Researcher: The target is integration host factor subunit alpha from Alphaproteobacteria, part of a DNA-bending protein. Our antibody Fv faces a site made of helices and adjoining strands and loops.

The target sequence is: MRKGTLTRAGLAREIFEQLGVSQQLASTLVDRVFEEIAERLADGEVVRIRNFGRFILHRKGMRLGRNPNTQVEAVIKPRRVVSFRSSNNLKRRVNSAPRGK

The starting Fv is: VH: QVHLVQSGSELKKPGASVKVSCKASGYIFQILFIKWVRQAPGQGLEWMGWILALFEMEAYAQGFTGRFVFSLDTSVDTAFLEISSLKTEDTGIYYCATDILSDDGKPPSSFNILEVWGRGTLVTVSS VL: QSVLTQPPSASGTPGQSVNISCSGSSSNIGSRDVYWYQQLPGTAPKLLIYRNDKRASGVPDRFSGSKSDTSASLAISGLRSEDEADYYCATRARGTTSVLFGGGTKLTVL

Predicted complex (target, then binder):
């Protein structure tokens, strides 16, 4: 069986199957969770998932760059970049030898 | 019917810790967003943040990202608020609250409704 | 200091009507839904009004909410002595998940 990509629909199906809520309620829950993450990050706040990791913002400052093809200098505008930082628990799980399924 | 039962009053000295509990019943605990609100004596309501068991997610309002820790125990459907290094200004009533998630297609902003409230836990911090 | 401004007190006599205002800005009330909570003396808050003008379950129709521009109002008609309580407006600012509470209005029924 090929390895599938986990999607929002896949998460909602697992919630439906494991908790017995309706498919529509499970989908609403998944959407609310991801919207909450996005809105907190847009507000400049850290989002943490216990024993998994956290999403953080890094600010990239204004600087000069150079187009390597044309050699023209240009201003690179300030921007925010989202990064994920793993918890120690997740790092240990990822670096452990594969276990039985 | 969702019910939230909170632990009893606490009297503490500055520097101590306290752990307030909020036991939920009447709904699937894993999908309840347990929200925390503080009310200092004679003051208004102050949002602290929330915790969700399903993805072990938590969020803290600004000002509550240090000494305040949310946790939960899904084996007894209970959420906790722990406050360390207590200060006299931590004196107040601490409420837990939640809303009933519905599949009505409403935008996520309605998710901040505080529909069901616990009775509150008074924490008094005095020398 | 609360971002949402309510009068600190209001009063009326039984049978009268009263309005409690809640003033905000374009970044909160102007762009987000408003909620109202009632806190009877010595009790937890209770949801009265959600999404600007909808009554929570069990709330009498003499309670009504409205919103215009950057302000909201809670109207209570046919005042009763049991309406003596603190009333809080609440909303969410654009770009945040935190709930903003008004400072509260103590309603006295004389």
């Amino acid at each position: 069986m090929r390895k599938g990509t986990l999607t929002r629909a896949g998460l909602a199906r697992e919630i439906f199957e494991q908790l017995g809520v309706s498919q529509q309620l499970a989908s609403t829950l998944v959407d609310r969770v991801f919207e909450e993450i996005a809105e907190r990050l847009a507000d400049g706040e850290v989002v943490r998932i216990r024993n998994f990791g956290r999403f953080i913002l890094h600010r990239k400052g204004m600087r000069l760059g150079r187009n390597p093809n044309t050699q023209v200098e240009a201003v690179i505008k300030p921007r925010r970049v989202v990064s994920f930082r793993s918890s120690n628990n997740l790092k240990r799980r990822v670096n452990s030898a594969p276990r039985g399924k | 019917q969702v019910h939230l039962v909170q632990s009893g009053s606490e009297l503490k000295k500055p520097g101590a810790s306290v752990k307030v509990s909020c036991k939920a019943s009447g709904y699937i605990f894993q999908i309840l967003f347990i929200k925390w609100v503080r009310q200092a004596p004679g003051q208004g309501l102050e949002w602290m943040g929330w915790i969700l068991a399903l993805f072990e997610m938590e969020a803290y309002a600004q000002g509550f990202t240090g000494r305040f820790v949310f946790s939960l125990d899904t084996s007894v459907d209970t959420a906790f608020l722990e406050i360390s290094s207590l200060k006299t200004e931590d004196t107040g009533i601490y409420y837990c609250a939640t809303d009933i998630l519905s599949d009505d297609g409403k935008p996520p902003s309605s998710f901040n409704i505080l529909e069901v409230w616990g009775r509150g836990t008074l924490v008094t911090v005095s020398s | 200091q609360s971002v949402l401004t309510q009068p600190p007190s209001a009063s009326g006599t039984p049978g009268q009507s009263v309005n409690i205002s809640c003033s905000g800005s374009s970044s909160n009330i102007g762009s987000r839904d408003v909620y109202w909570y009632q806190q009877l003396p010595g009790t937890a808050p209770k949801l009265l009004i959600y999404r600007n003008d909808k009554r929570a379950s069990g709330v009498p129709d003499r309670f009504s909410g409205s919103k215009s521009d950057t302000s909201a109002s809670l109207a209570i008609s046919g005042l009763r002595s049991e309406d003596e309580a603190d009333y809080y407006c609440a909303t969410r600012a654009r770009g945040t998940t935190s709930v903003l509470f008004g400072g509260g209005t103590k309603l006295t029924v004389l």

Modeller: All structures and binding effects here are computed rather than measured. Numbering is sequential along each chain, and residues without a VH or VL label are the target's. Each round is compared with the incumbent, the best design so far.

Researcher: What does VH Ile28→Phe/Glu58→Arg/Leu101→Arg do?

Modeller: VH Ile28 grazes Leu19 and Val21, VH Glu58 forms a salt bridge with Arg50, and VH Leu101 rests against Leu25, Leu29 and Arg32. Predicted binding is weaker, with no reliable placement of the Fv. Both new arginines would face positive charge, a plausible cause.

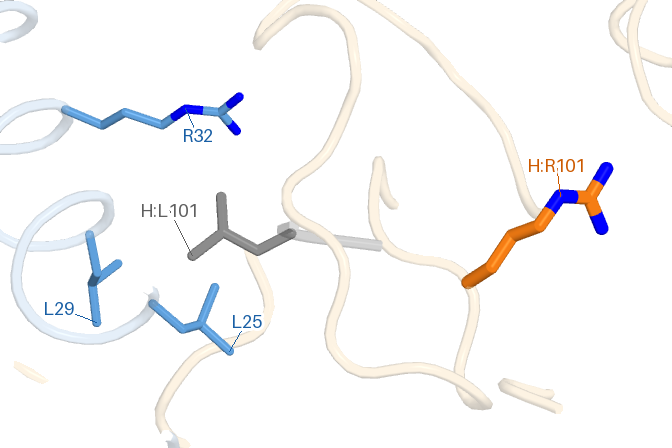
VH Leu101→Arg is overlaid on the earlier pose near Leu25, Leu29 and Arg32, with the old side chain gray, the new orange and target residues blue. Only one of the repeated predictions is pictured each time, with dashes for its possible hydrogen bonds; a bond that most other predictions lack is treated as absent in the text.

Researcher: And VH Gln30→Met/Phe33→Arg?

Modeller: In CDR-H1, VH Gln30 brushes Leu19 and VH Phe33 leans on Leu29. The pair is predicted to impair binding. The pose is uncertain, but a charge beside Leu29 may be costly to bury.

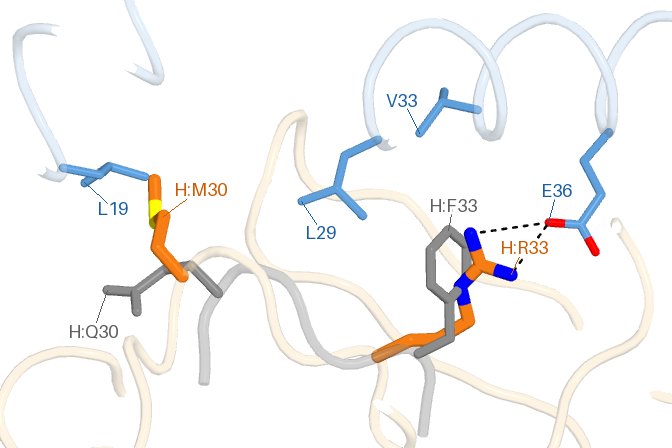
VH Gln30→Met/Phe33→Arg is shown with Leu19, Leu29, Val33 and Glu36.

Researcher: What about VH Phe33→Met/Phe111→Leu with VL Gly95→Pro?

Modeller: VH Phe33 meets Leu29, VH Phe111 lies against Arg32 and Glu36, and VL Gly95 skims Asp43. Predicted affinity is essentially unchanged, so the starting design stays. Both VH replacements lose packing, while VL Pro95 settles against Glu36, Glu39 and Arg40, perhaps compensating.

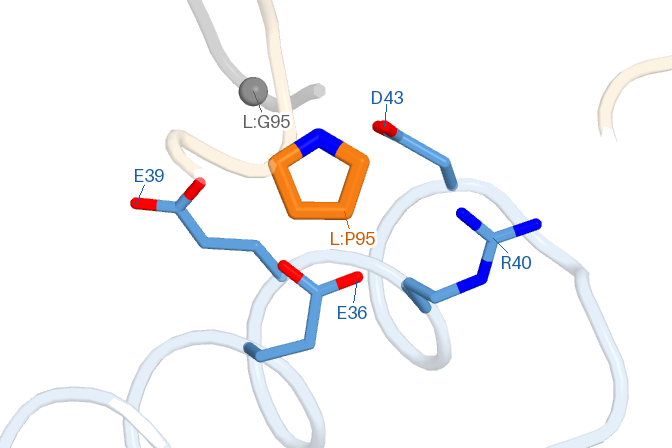
VL Gly95→Pro appears with Glu36, Glu39 and Arg40, the old binder overlaid on the new pose.

Researcher: How does VL Arg92→Ser/Thr97→Ser fare?

Modeller: In CDR-L3, VL Arg92 pairs with Glu39, while VL Thr97 contacts Glu36 and Glu39 and hydrogen-bonds to Arg40. Predicted affinity rises, making this the incumbent. Neither serine makes much contact, though VH Glu56 gains packing against Arg50. The contacts don't readily explain the gain; smaller side chains may let the Fv seat better.

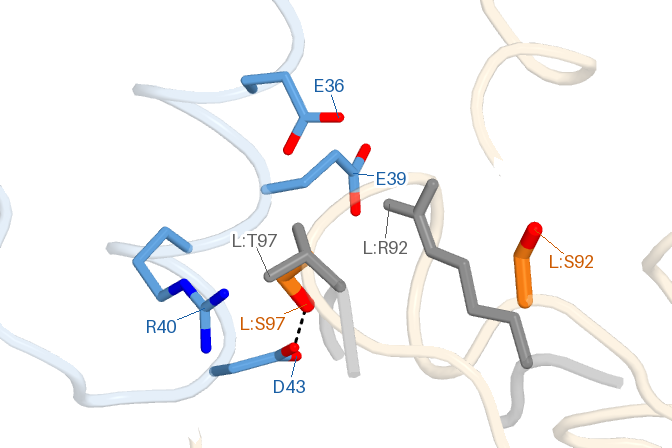
VL Arg92→Ser/Thr97→Ser is drawn with Glu36, Glu39, Arg40 and Asp43.

Researcher: What happens with VH Ile31→Tyr/Trp50→Tyr?

Modeller: VH Ile31 sits against Leu29, and VH Trp50 against Glu36. The modelled interaction gets weaker, and no dependable pose emerges. Tyrosine at VH 31 could crowd the hydrophobic patch, or the smaller ring at VH 50 could cover less surface.

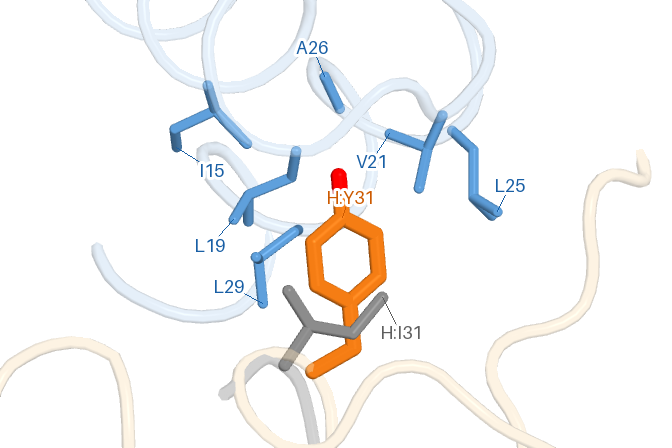
VH Ile31→Tyr is shown among Ile15, Leu19, Leu25 and Leu29.

Researcher: And VH Glu58→Tyr with VL Gly95→Phe?

Modeller: In the incumbent, VH Glu58 in CDR-H2 bonds backbone to backbone with Arg48, and VL Gly95 just reaches Glu39. The result is a large predicted gain, and both substitutions carry forward. VH Tyr58 keeps the backbone bond and lies against Arg48 and Arg50. VL Phe95 bonds to the Ala42 backbone and contacts Leu57 and Arg80, while VH Trp50 trades Glu36 for Glu45 and Val47. Aromatic rings pack well against arginines, so either new ring could be responsible.

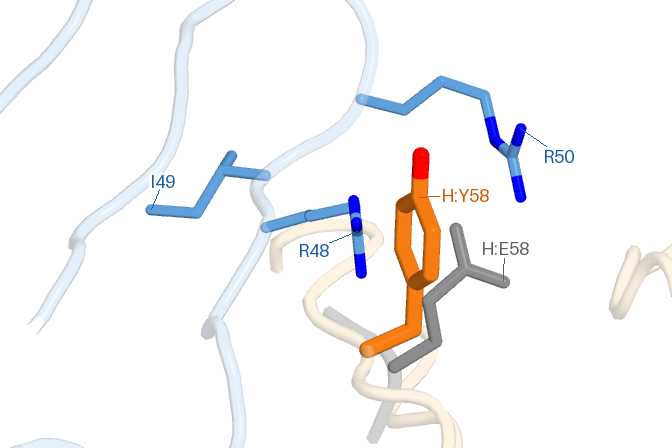
VH Glu58→Tyr appears beside Arg48, Ile49 and Arg50.

Researcher: What comes of VH Ile28→Asn with VL Thr96→Asn?

Modeller: VH Ile28 now contacts Val21, and VL Thr96 shares a backbone hydrogen bond with Asp43. Predicted affinity falls sharply. Both asparagines make only glancing contact, and VH Trp47 and VH Trp50 lose their bonds to Glu45. Replacing branched side chains may loosen both loops' hold.

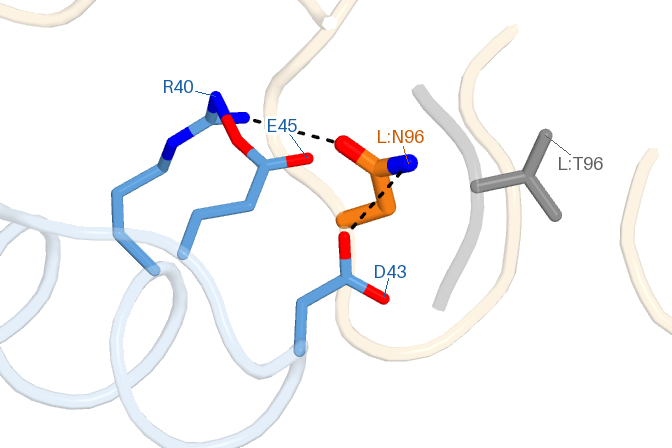
VL Thr96→Asn is drawn with Arg40, Asp43 and Glu45, the old binder overlaid on the new pose.

Researcher: How about VH Met57→Gln with VL Ser97→Asn?

Modeller: VH Met57 nestles among Val33, Ile37, Val47 and Ile49, and VL Ser97 bonds backbone to backbone with Asp43. Predicted binding is much weaker, and the complex cannot be placed with confidence. Glutamine resembles methionine in size, but its amide would probably lack hydrogen-bond partners in that greasy pocket. The VL change may contribute too.

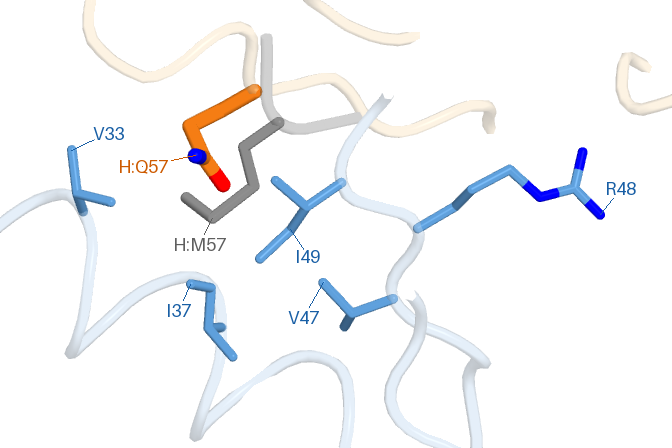
VH Met57→Gln is shown with Val33, Ile37, Val47 and Ile49.

Researcher: What does VH Asp99→Glu/Asp103→Pro do with VL Ser92→Arg?

Modeller: In CDR-H3, VH Asp99 forms a salt bridge with Arg32 and VH Asp103 meets Gln24; VL Ser92 grazes Asp43. Together they bring a predicted loss. VH Glu99 keeps the bridge, VH Pro103 contacts Gln24 and Leu25, and VL Arg92 pairs with Asp43. However, the tryptophan bonds to Glu45 disappear, so local gains may cost fit elsewhere.

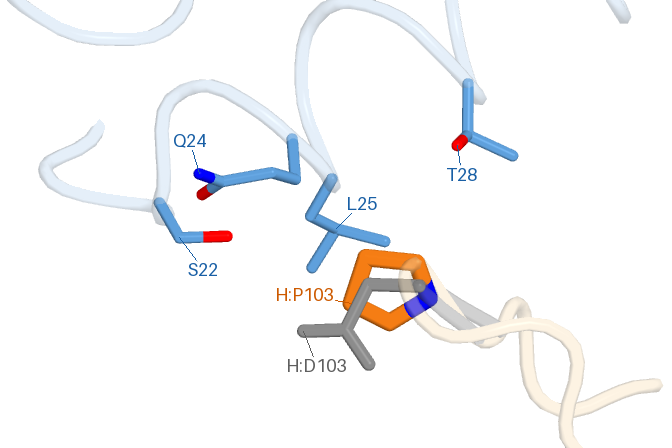
VH Asp103→Pro appears with Ser22, Gln24, Leu25 and Thr28.

Researcher: And VH Phe33→Leu/Leu54→Arg/Leu101→Pro?

Modeller: VH Phe33 lies against Arg32 and Glu36, VH Leu54 against Ile15 and Leu29, and VH Leu101 along Leu25, Thr28, Leu29 and Arg32. The modelled interaction gets far weaker. VH Leu33 keeps its partners, but VH Arg54 swaps its packing for a hydrogen bond to Gln18, and VH Pro101 scarcely reaches Leu25. Uncovering the hydrophobic helix surface is the likely cost.

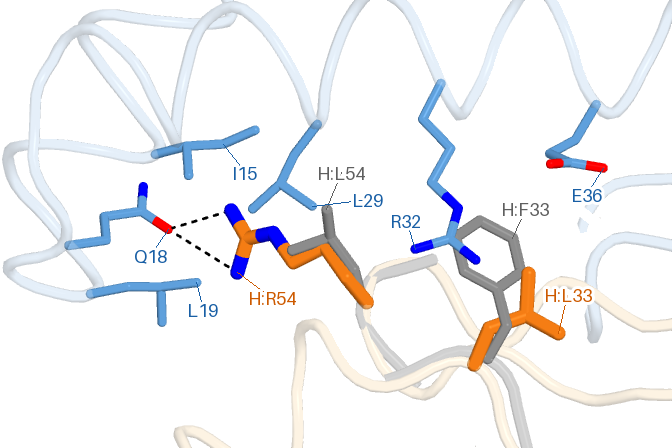
VH Phe33→Leu/Leu54→Arg is drawn with Ile15, Gln18, Leu29, Arg32 and Glu36.

Researcher: What about VH Asp99→Thr with VL Thr96→Met?

Modeller: These hold the Arg32 salt bridge and the Asp43 backbone bond, respectively. The substitutions are predicted to impair binding severely. Both interactions vanish, the pose shifts, and VH Phe33 leaves Arg32 and Glu36. Neutral threonine cannot balance Arg32's charge, which may matter, though the VL change is not separated from it.

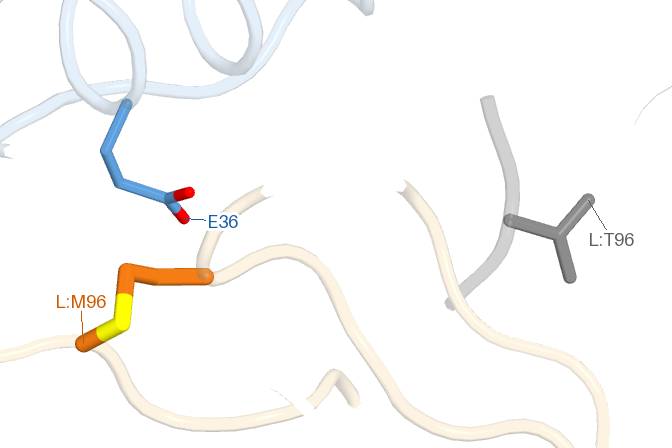
VL Thr96→Met is shown with Glu36, the old binder overlaid on the new pose.

Researcher: How does VH Ser109→Tyr with VL Ala93→Arg fare?

Modeller: VH Ser109 has no lasting target contact, and VL Ala93 brushes Asp43. Predicted affinity falls. VH Tyr109 reaches Gln24 and VL Arg93 pairs with Asp43, but the Fv shifts, parting VH Ile28 from Val21 and VH Trp47 from Glu45. The added bulk may disturb the seating.

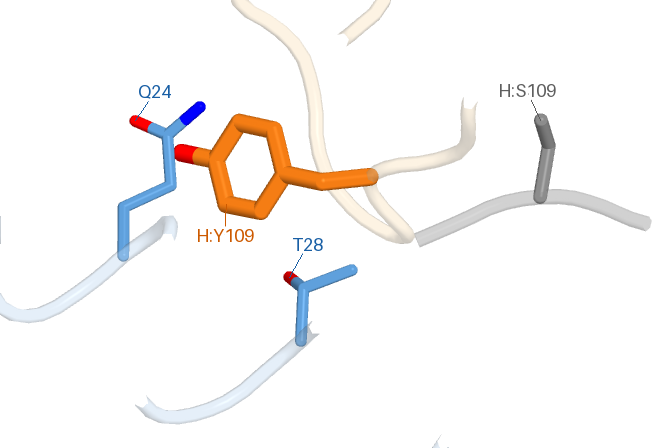
VH Ser109→Tyr appears with Gln24 and Thr28, the old binder overlaid on the new pose.

Researcher: What happens with VH Tyr27→Val/Tyr58→Glu?

Modeller: VH Tyr27 skims Leu25, while VH Tyr58 covers Arg48 and Arg50. There is a large predicted loss. VH Glu58 keeps the backbone bond and forms salt bridges with both arginines, but the pose moves and VH Val27 loses touch. Exposed salt bridges may be worth less than aromatic packing here, although VH Tyr27 could also be supporting its loop.

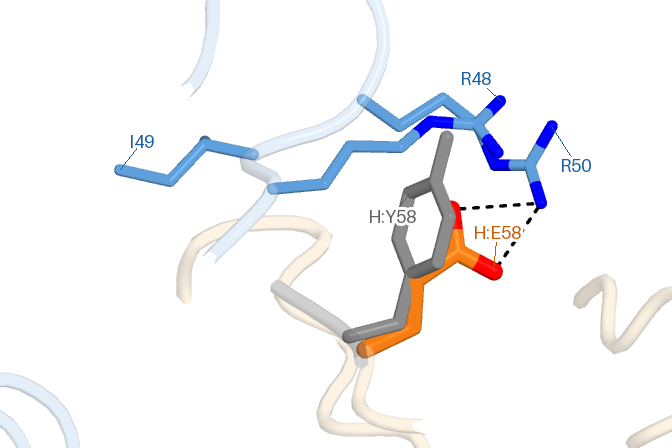
VH Tyr58→Glu is drawn beside Arg48, Ile49 and Arg50.

Researcher: And VH Phe55→Ile with VL Ser92→Gly/Arg94→Gln?

Modeller: VH Phe55 rests on Val33, VL Ser92 grazes Asp43, and VL Arg94 grazes Ala42 and Asp43. Predicted binding is stronger, so this becomes the incumbent. VH Ile55 lightly touches Val33, Ile49 and Arg50, and neither new VL residue holds a contact. The pose shifts, bringing VH Ala59 against Arg40 and VH Tyr60 against Arg48. Trimming side chains may ease the fit, but similar contact losses accompany unfavorable rounds, so the reason is unclear.

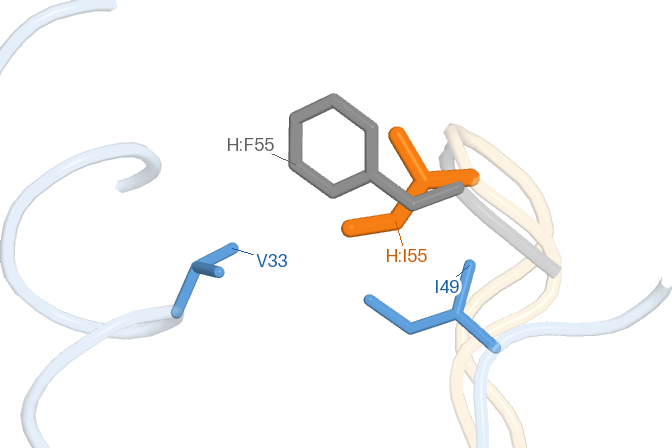
VH Phe55→Ile is shown with Val33 and Ile49.

Researcher: What does VH Tyr58→Trp/Phe111→Tyr do with VL Arg32→Thr?

Modeller: VH Tyr58 covers Arg48 and Arg50, VH Phe111 meets the target's Thr28 and Arg32, and VL Arg32 in CDR-L1 pairs with Glu39. Predicted affinity falls steeply. VH Trp58 adds Ile49 and VH Tyr111 gains a backbone hydrogen bond with the target's Arg32. Yet the Glu39 bridge goes, as does the bond from VH Phe70 to Arg50. The lost charge or the larger side chains could be responsible.

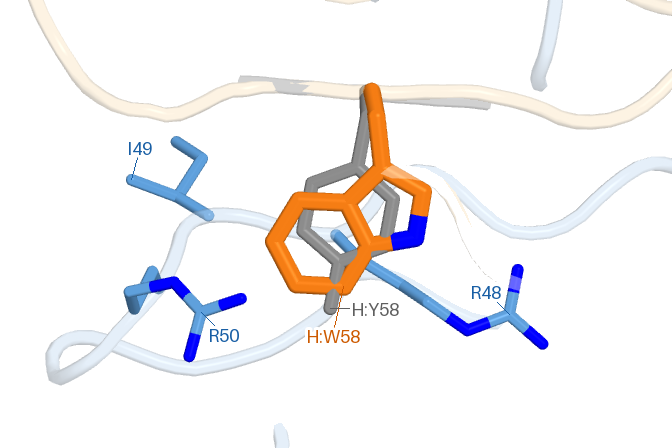
VH Tyr58→Trp appears with Arg48, Ile49 and Arg50.

Researcher: Which design is best overall?

Modeller: The incumbent, with far stronger predicted binding than the start and a confidently modelled interface. It carries VH Phe55→Ile/Glu58→Tyr and VL Arg92→Gly/Arg94→Gln/Gly95→Phe/Thr97→Ser.

Its sequence is: VH: QVHLVQSGSELKKPGASVKVSCKASGYIFQILFIKWVRQAPGQGLEWMGWILALIEMYAYAQGFTGRFVFSLDTSVDTAFLEISSLKTEDTGIYYCATDILSDDGKPPSSFNILEVWGRGTLVTVSS VL: QSVLTQPPSASGTPGQSVNISCSGSSSNIGSRDVYWYQQLPGTAPKLLIYRNDKRASGVPDRFSGSKSDTSASLAISGLRSEDEADYYCATGAQFTSSVLFGGGTKLTVL

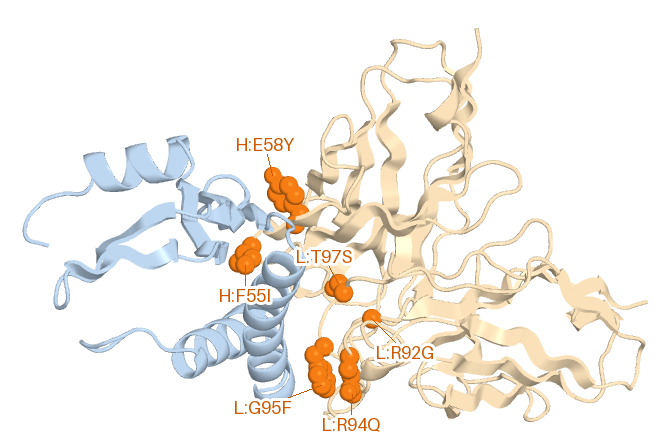
The whole final complex shows the target pale blue, the binder pale orange and side chains differing from the start as orange spheres.

Researcher: So what does this target want from a binder?

Modeller: No substitution is tested alone, so these are inferences. The predictions favor hydrophobic side chains at VH 31, 54 and 101 over Ile15, Leu25 and Leu29, and methionine at VH 57 among Val33, Ile37, Val47 and Ile49. They favor CDR-H2 backbone pairing with Arg48 and Arg50, with tyrosine at VH 58 against those side chains.

Charge seems useful in particular places: aspartate at VH 99 for the target's Arg32, glutamate at VH 56 for Arg50, and arginine at VL 32 for Glu39. In CDR-L3, the preferred designs have small residues at VL 92 and 97, threonine at VL 96 and phenylalanine at VL 95, though that ring shows no clear contact in the final pose.

The predictions argue against polar or charged side chains on the hydrophobic patches, and against adding bulk or salt bridges at the expense of the overall fit.